# Fitting a two-helix minibinder to a PNKP phosphatase domain

The chemical problem at this site was to cover a broad patch of hydrophobic side chains while accommodating the charged groups and exposed backbone around it. The target was a polynucleotide kinase PNKP phosphatase domain-containing protein from Celeribacter, and the binder was a 73-residue miniprotein.

Target sequence: MSDRNFFRAPSVDATHAEDVLRLVDVHLGPVDIHLPDTGVLYCDIDGTLADIAHRRTYLERTPKDWKSFKSKLHLDHPVPEVISAVQSLRRAGWQIVLMTGRDAASRKVTRAWLKSHEVPYDAMFMRPDGDYRRDDLVKADLLAQARAEGYEPDLIFDDRDQVVAMWRAQGLFCIQVAEGDF

Starting binder: MSEKLKKKIKRFLKFIKKNVLDYVEDVKEVREEKGKEPLTKEELEKVLKKVKKFVNVHINYMIEKDKEALAKQ

Here is the predicted structure of the unmutated complex.
Amino acid sequence: MSDRNFFRAPSVDATHAEDVLRLVDVHLGPVDIHLPDTGVLYCDIDGTLADIAHRRTYLERTPKDWKSFKSKLHLDHPVPEVISAVQSLRRAGWQIVLMTGRDAASRKVTRAWLKSHEVPYDAMFMRPDGDYRRDDLVKADLLAQARAEGYEPDLIFDDRDQVVAMWRAQGLFCIQVAEGDF
Amino acid sequence: MSEKLKKKIKRFLKFIKKNVLDYVEDVKEVREEKGKEPLTKEELEKVLKKVKKFVNVHINYMIEKDKEALAKQ
């Protein structure tokens, strides 16, 4: 199921919320509970699969305590609704590609966390060590890497406004986790 | 189907609709900044077909979990 460009007709100008909602109702109407479908999910970790509130406090310090922030990954709480969605997609035959701004140095602790919370995945793309750029820039590079390996995304889960905006700017559909009921 | 499950499905679909609206608006804004056409109906329909795949999978999962919970009572 979200105006100002009138150079092409007839286009459904998705500027009218009621028109968009009507298309959503038409296409997502009666649920076909027996139609299995496959695809590729890109899924973020921090703030999406993992609740990191307990370690955000280290970034509220002056100066910011990045060392403590990065040392507490193993204590992140799982987000059960998102994990369940990922599990159900994988069971249905979807490929699960993790796309995270966590640096590669954290790979082992991240794998252990994913295993302990039963998060399935087929690939994981991480921020290179020493790359301090904003998440959206890093994830744009990771998108190119994942595509080169044959992982074209059908759906994306992410939580951060700037990254969600970047996914959508690429024309990709992203569900912004954090404020929705899953 | 239980009333609890019906409420969960309704809330989930509302969440999906919100994300479609946000997607349409965000893409429109980006395209305007670049002097490009907004989403066409055809483009949105392609996206909605992909969204439906996820919606079907997840609702089937929720139904299965509800059945499992009832069987254990």

All structures and binding outcomes here were computed, not measured. Every swap was in the binder, and each mutant was built on and compared with the running best, initially the starting design.

## Asparagine 19 to glycine, valine 20 to isoleucine, glutamate 32 to glutamine

This mutant's affinity was estimated to be far lower than the starting design's. In the first helix, Asn19 had hydrogen-bonded to target Arg168 and the backbone of target Gln176. Glycine lost both bonds and may also have loosened the helix. Ile20 kept valine's contacts, and position 32 stayed off the interface.

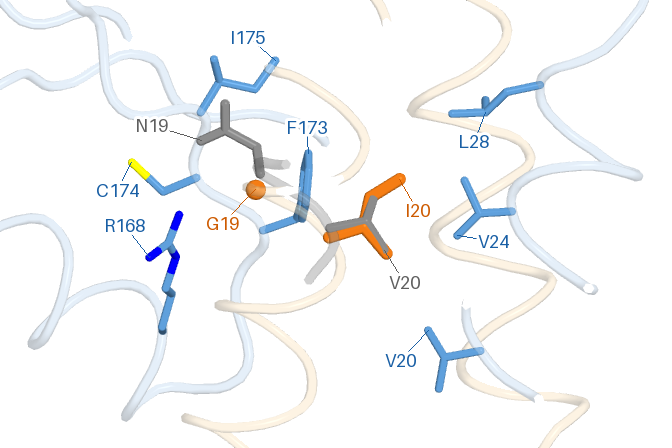
Valine 20 to isoleucine and asparagine 19 to glycine (old side chains gray, new orange), with target residues including Val24, Arg168 and Phe173 in blue. Only one of the repeated predictions is pictured each time, with dashes for its possible hydrogen bonds; some don't hold up in repeat predictions, and the text doesn't count them.

## Valine 27 to isoleucine, leucine 44 to methionine, glutamate 45 to glycine

These swaps were predicted to impair binding. In the second helix, Leu44 had rested on target Val20 and Glu45 on target His27. Their replacements only grazed those residues, Ile27 stayed peripheral, and the binder shifted. Looser packing along this target helix was a plausible cause.

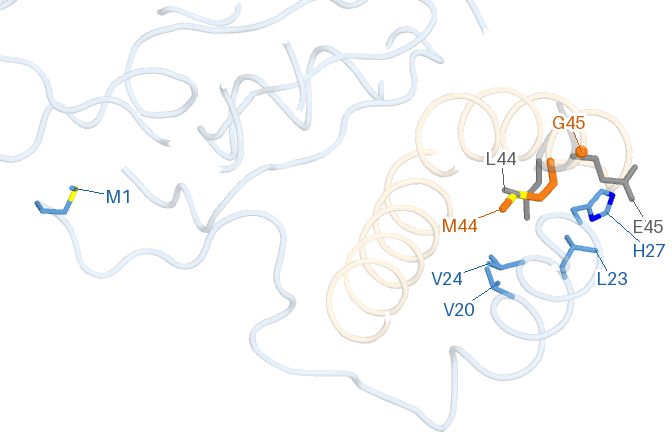
Leucine 44 to methionine and glutamate 45 to glycine, near target Val20, Leu23 and His27.

## Isoleucine 16 to leucine, lysine 17 to leucine, valine 20 to alanine

According to the prediction, this mutant held the target about as well as before. Leu17 gave up lysine's salt bridge to target Asp25, Ala20 lost most of valine's packing, and position 16 remained marginal. The binder shifted and gained hydrogen bonds to target Gln87 and Ser88, perhaps compensating.

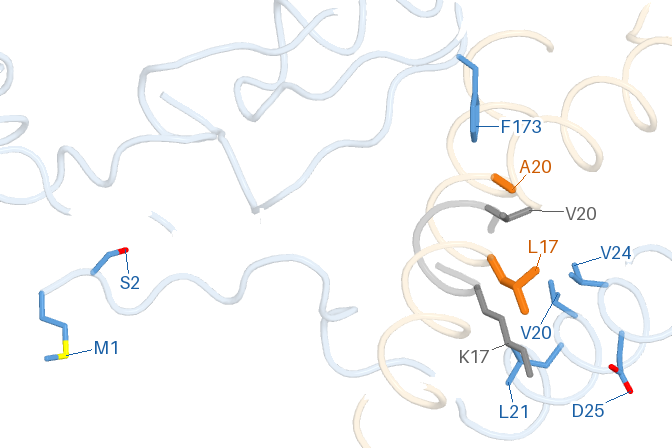
Lysine 17 to leucine and valine 20 to alanine, near target Leu21, Asp25 and Phe173.

## Lysine 28 to arginine, phenylalanine 54 to arginine

Estimated affinity fell far below that of the running best, and no bound arrangement could be modelled reliably. Phe54 had filled a hydrophobic pocket formed by target Ala85, Leu89, Leu155, Phe157, Ile175 and Phe182. Burying a charge there was the likely problem, since Lys28 had made no lasting contact.

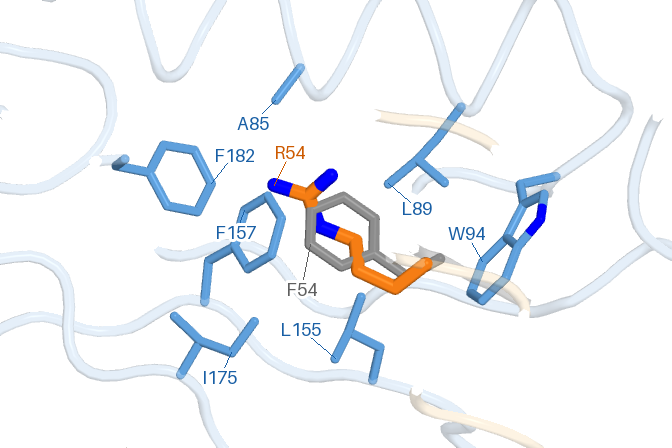
Phenylalanine 54 to arginine, among target Leu89, Leu155, Phe157 and Ile175.

## Tyrosine 23 to phenylalanine, asparagine 56 to aspartate

This pair was predicted to improve binding, and the mutant became the running best. Phe23 lost tyrosine's hydrogen bond to the backbone of target Gly171 but kept its packing against target Arg168, Gly171, Leu172 and Phe173, suggesting that the ring mattered more than the hydroxyl. Where Asn56 had only brushed a target loop, Asp56 settled against that loop's Val31 and Asp32 and hydrogen-bonded to the latter's backbone. Either swap could have driven the predicted gain.

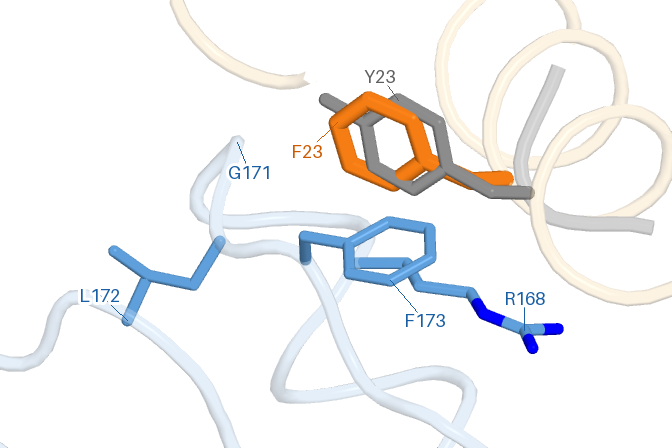
Tyrosine 23 to phenylalanine, beside target Arg168, Gly171, Leu172 and Phe173.

## Phenylalanine 12 to methionine, lysine 18 to histidine, leucine 21 to phenylalanine

The prediction left this mutant no better or worse at holding the target. Met12 lost the contact with target Phe182, and Phe21 kept target Ala17 and Val20 but lost target Leu21. His18 newly reached target Ala9 and Pro10, possibly offsetting those losses.

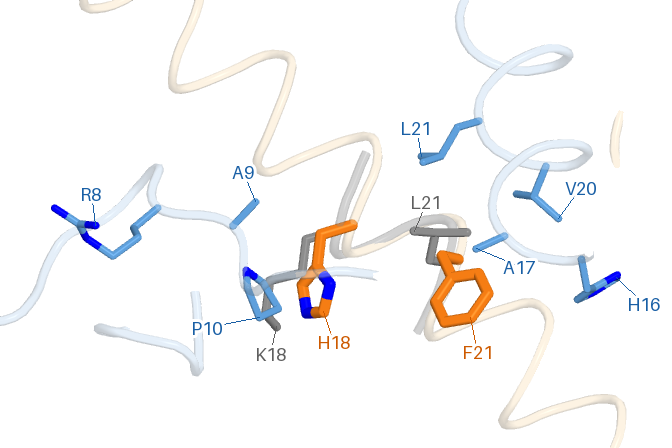
Leucine 21 to phenylalanine and lysine 18 to histidine, near target Ala9, Pro10, Ala17 and Val20.

## Phenylalanine 15 to leucine, valine 57 to isoleucine, lysine 67 to glutamate

This mutant's affinity was estimated to be higher than that of the running best, so all three swaps were carried forward. Ile57 kept valine's contacts with target Ser88, Leu89 and Ala92 and traded target Leu35 for Trp94, so its extra carbon may have filled that hydrophobic patch better. Leu15 retained phenylalanine's partners, and position 67 stayed clear of the target. Binder His58 and Tyr61 also gained hydrogen bonds to target Ser88 and Gln87, respectively. No swap was tested alone.

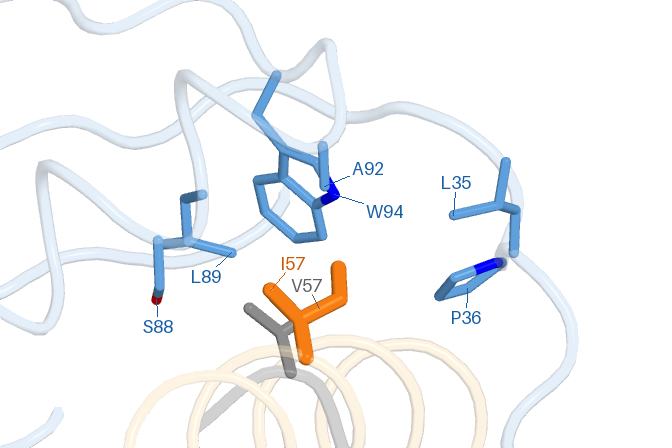
Valine 57 to isoleucine, near target Ser88, Leu89, Ala92 and Trp94.

## Phenylalanine 12 to tryptophan, glutamate 25 to aspartate, phenylalanine 54 to leucine

These swaps were expected to make little difference to binding. Leu54 touched less of the pocket but still met target Leu89, Leu155 and Phe157. Trp12 left target Phe182 for Ala85 and Phe157, perhaps covering for the smaller residue. Binder Asp25 no longer sat close to the like charge of target Asp13. Unlike arginine, leucine kept the pocket's occupant nonpolar.

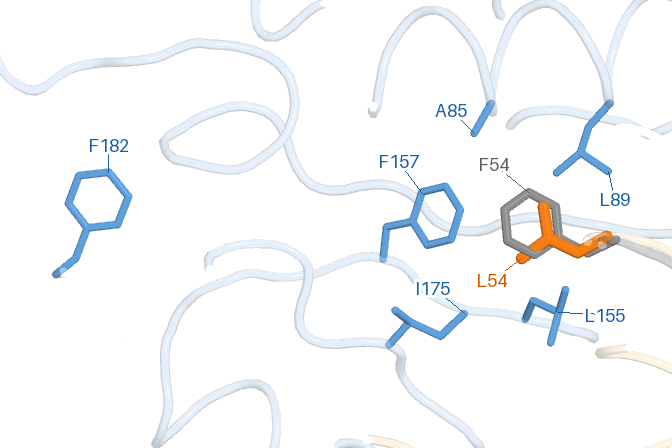
Phenylalanine 54 to leucine, among target Leu89, Leu155 and Phe157.

## Arginine 11 to glutamine, leucine 13 to valine, asparagine 60 to histidine

According to the prediction, the binder's hold was essentially unchanged. Positions 11 and 13 only skimmed the target before and after. His60 lost asparagine's hydrogen bond to the backbone of target Asp32, which appeared dispensable in this combination.

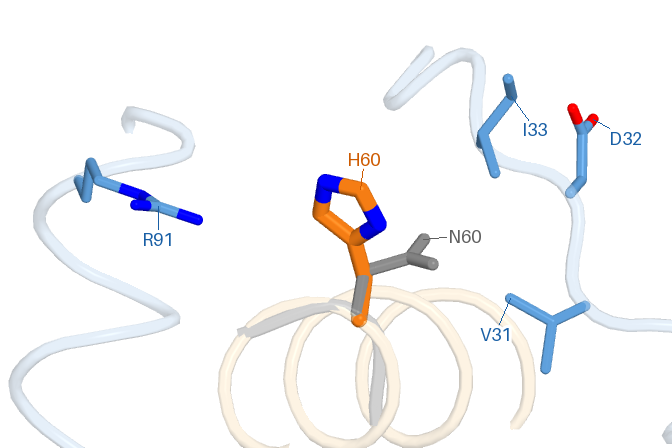
Asparagine 60 to histidine, near target Asp32, Ile33 and Arg91.

## Asparagine 19 to valine, valine 20 to isoleucine

Estimated affinity was lower than that of the running best. Val19 lay against target Phe173 and Ile175 but could not hydrogen-bond to target Arg168 or Gln176, echoing the glycine mutant. Ile20 again kept valine's partners, but it was present in both mutants and could have contributed to both losses.

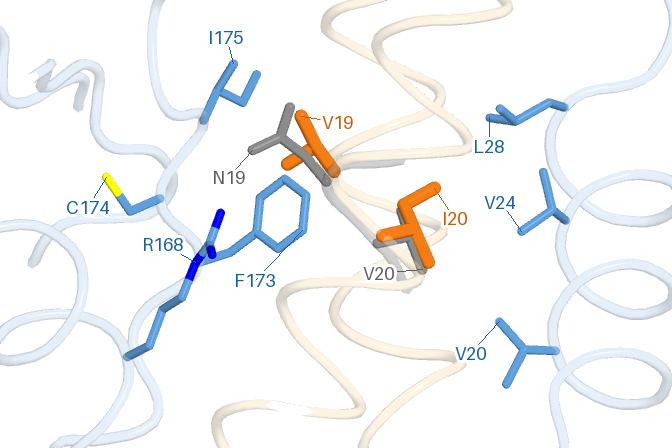
Asparagine 19 to valine and valine 20 to isoleucine, near target Arg168, Phe173 and Ile175.

## Aspartate 56 to lysine, histidine 58 to asparagine

This pair was predicted to leave binding about the same. Lys56 removed the like-charge pairing with target Asp32, but also the hydrogen bond to its backbone. Asn58 kept target Ala85 while losing the bond to target Ser88, and the binder shifted. Relieved repulsion may have balanced the lost bonds.

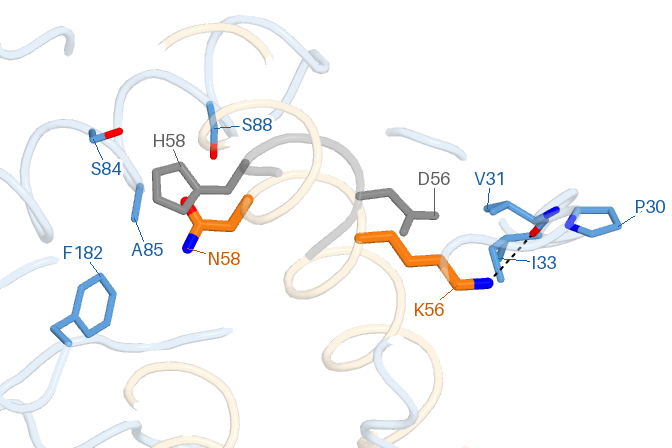
Aspartate 56 to lysine and histidine 58 to asparagine, near target Val31, Ala85 and Ser88.

## Lysine 52 to isoleucine, aspartate 56 to methionine

The prediction made this mutant no better or worse at holding the target. Lys52 had hydrogen-bonded to the backbone of target Leu28 and Pro30, whereas Ile52 leaned on target Val24 and Leu35. Met56 lost aspartate's contacts and only brushed target Leu35. The binder moved, apparently exchanging polar contacts for nonpolar ones.

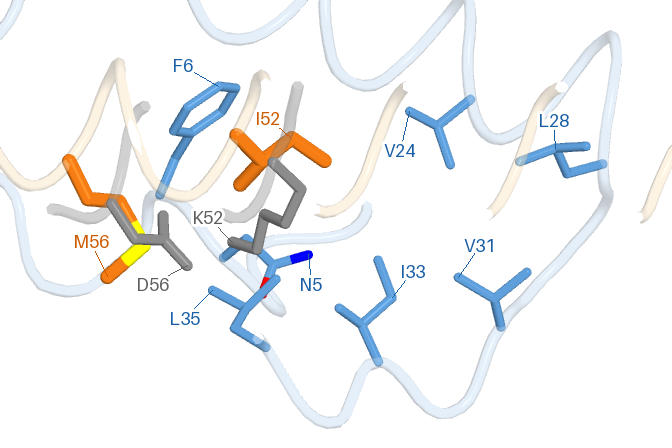
Lysine 52 to isoleucine and aspartate 56 to methionine, near target Val24, Leu28 and Leu35.

## Asparagine 19 to glutamine, tyrosine 61 to aspartate

This mutant's affinity was estimated to fall below that of the running best. Gln19 preserved asparagine's hydrogen bonds. Asp61 gained a salt bridge to target Arg91 but lost tyrosine's packing on target Ser84 and Arg91 and its bond to target Gln87. Losing the ring may have been costly, though the longer Gln19 could also have disturbed the first helix, where several contacts disappeared.

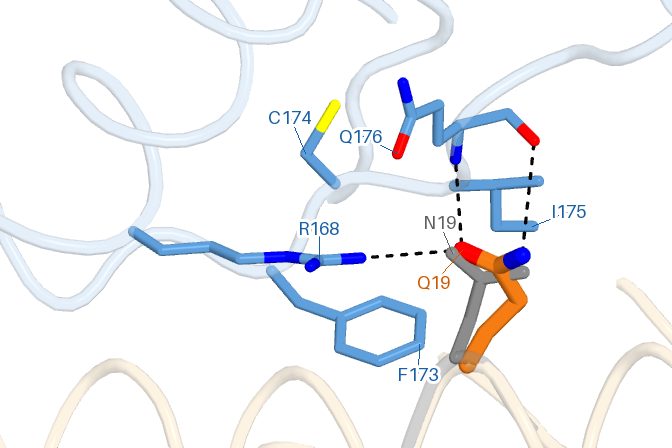
Asparagine 19 to glutamine, beside target Arg168, Ile175 and Gln176.

## Phenylalanine 12 to histidine, glutamate 64 to leucine

These swaps had little computed effect on binding. His12 rested on target Phe182 as phenylalanine had. Leu64 gave up the salt bridge to target Arg91, suggesting that this charge pair contributed little.

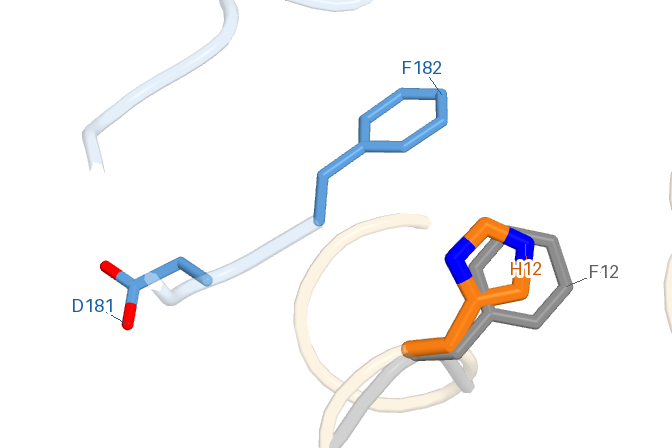
Phenylalanine 12 to histidine, beside target Asp181 and Phe182.

## Glycine 35 to leucine, leucine 48 to phenylalanine, asparagine 60 to histidine

According to the prediction, this mutant held on about as well as the running best. Leu48 had nestled among target Leu23, Val24 and His27, while the bulkier Phe48 met target Leu28 in a shifted complex. Neither Leu35, in the binder's loop, nor His60 made lasting contact. New contacts from the first helix may have compensated.

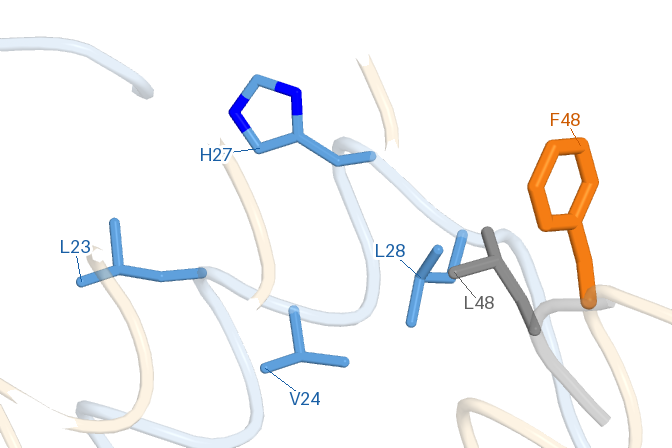
Leucine 48 to phenylalanine, near target Leu23, Val24, His27 and Leu28.

## Lysine 49 to isoleucine, lysine 53 to glutamine

Estimated affinity stayed close to that of the running best. Lys49 had only grazed target His27, and Ile49 made no lasting contact. Gln53 kept target Pro36 but lost the salt bridge to target Asp37. Water competes well for such charges, which may explain the tolerance.

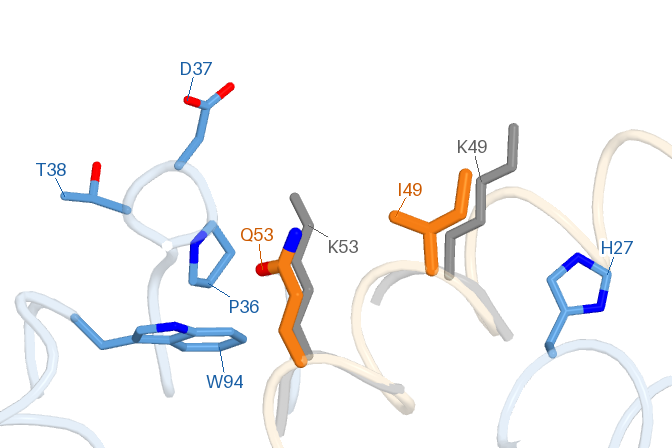
Lysine 53 to glutamine and lysine 49 to isoleucine, near target His27, Pro36 and Asp37.

## What the predictions favored

The overall best design carried phenylalanine 15 to leucine, tyrosine 23 to phenylalanine, asparagine 56 to aspartate, valine 57 to isoleucine and lysine 67 to glutamate. It was predicted to bind far better than the starting design, with a confidently modelled interface.

Final binder: MSEKLKKKIKRFLKLIKKNVLDFVEDVKEVREEKGKEPLTKEELEKVLKKVKKFVDIHINYMIEKDEEALAKQ

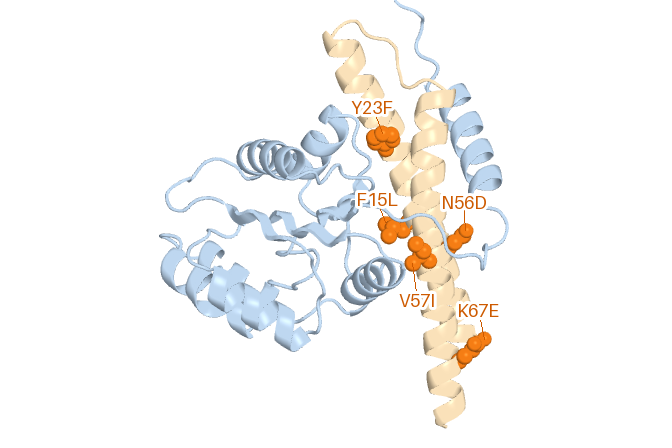
The final complex, with the target pale blue, the binder pale orange and side chains that differ from the start as orange spheres.

Because swaps came in groups, each positional preference remained an inference. The predictions favored a hydrophobic residue at binder position 54 for the pocket around target Leu155 and Phe157, supported by leucine at 15, phenylalanine at 23 and isoleucine at 57. They also favored keeping Asn19 hydrogen-bonded to target Arg168 and Gln176, Leu44 and Glu45 against the target helix bearing Val20 and His27, and the Tyr61 ring near target Ser88.

Binder positions 12, 56 and 60 accepted other side chains, and the salt bridges from 17, 53 and 64 looked expendable. The changes to avoid, on these predictions, were a charge at 54, glycine in place of a contacting helical residue, and loss of the polar side chain at 19, particularly alongside isoleucine at 20.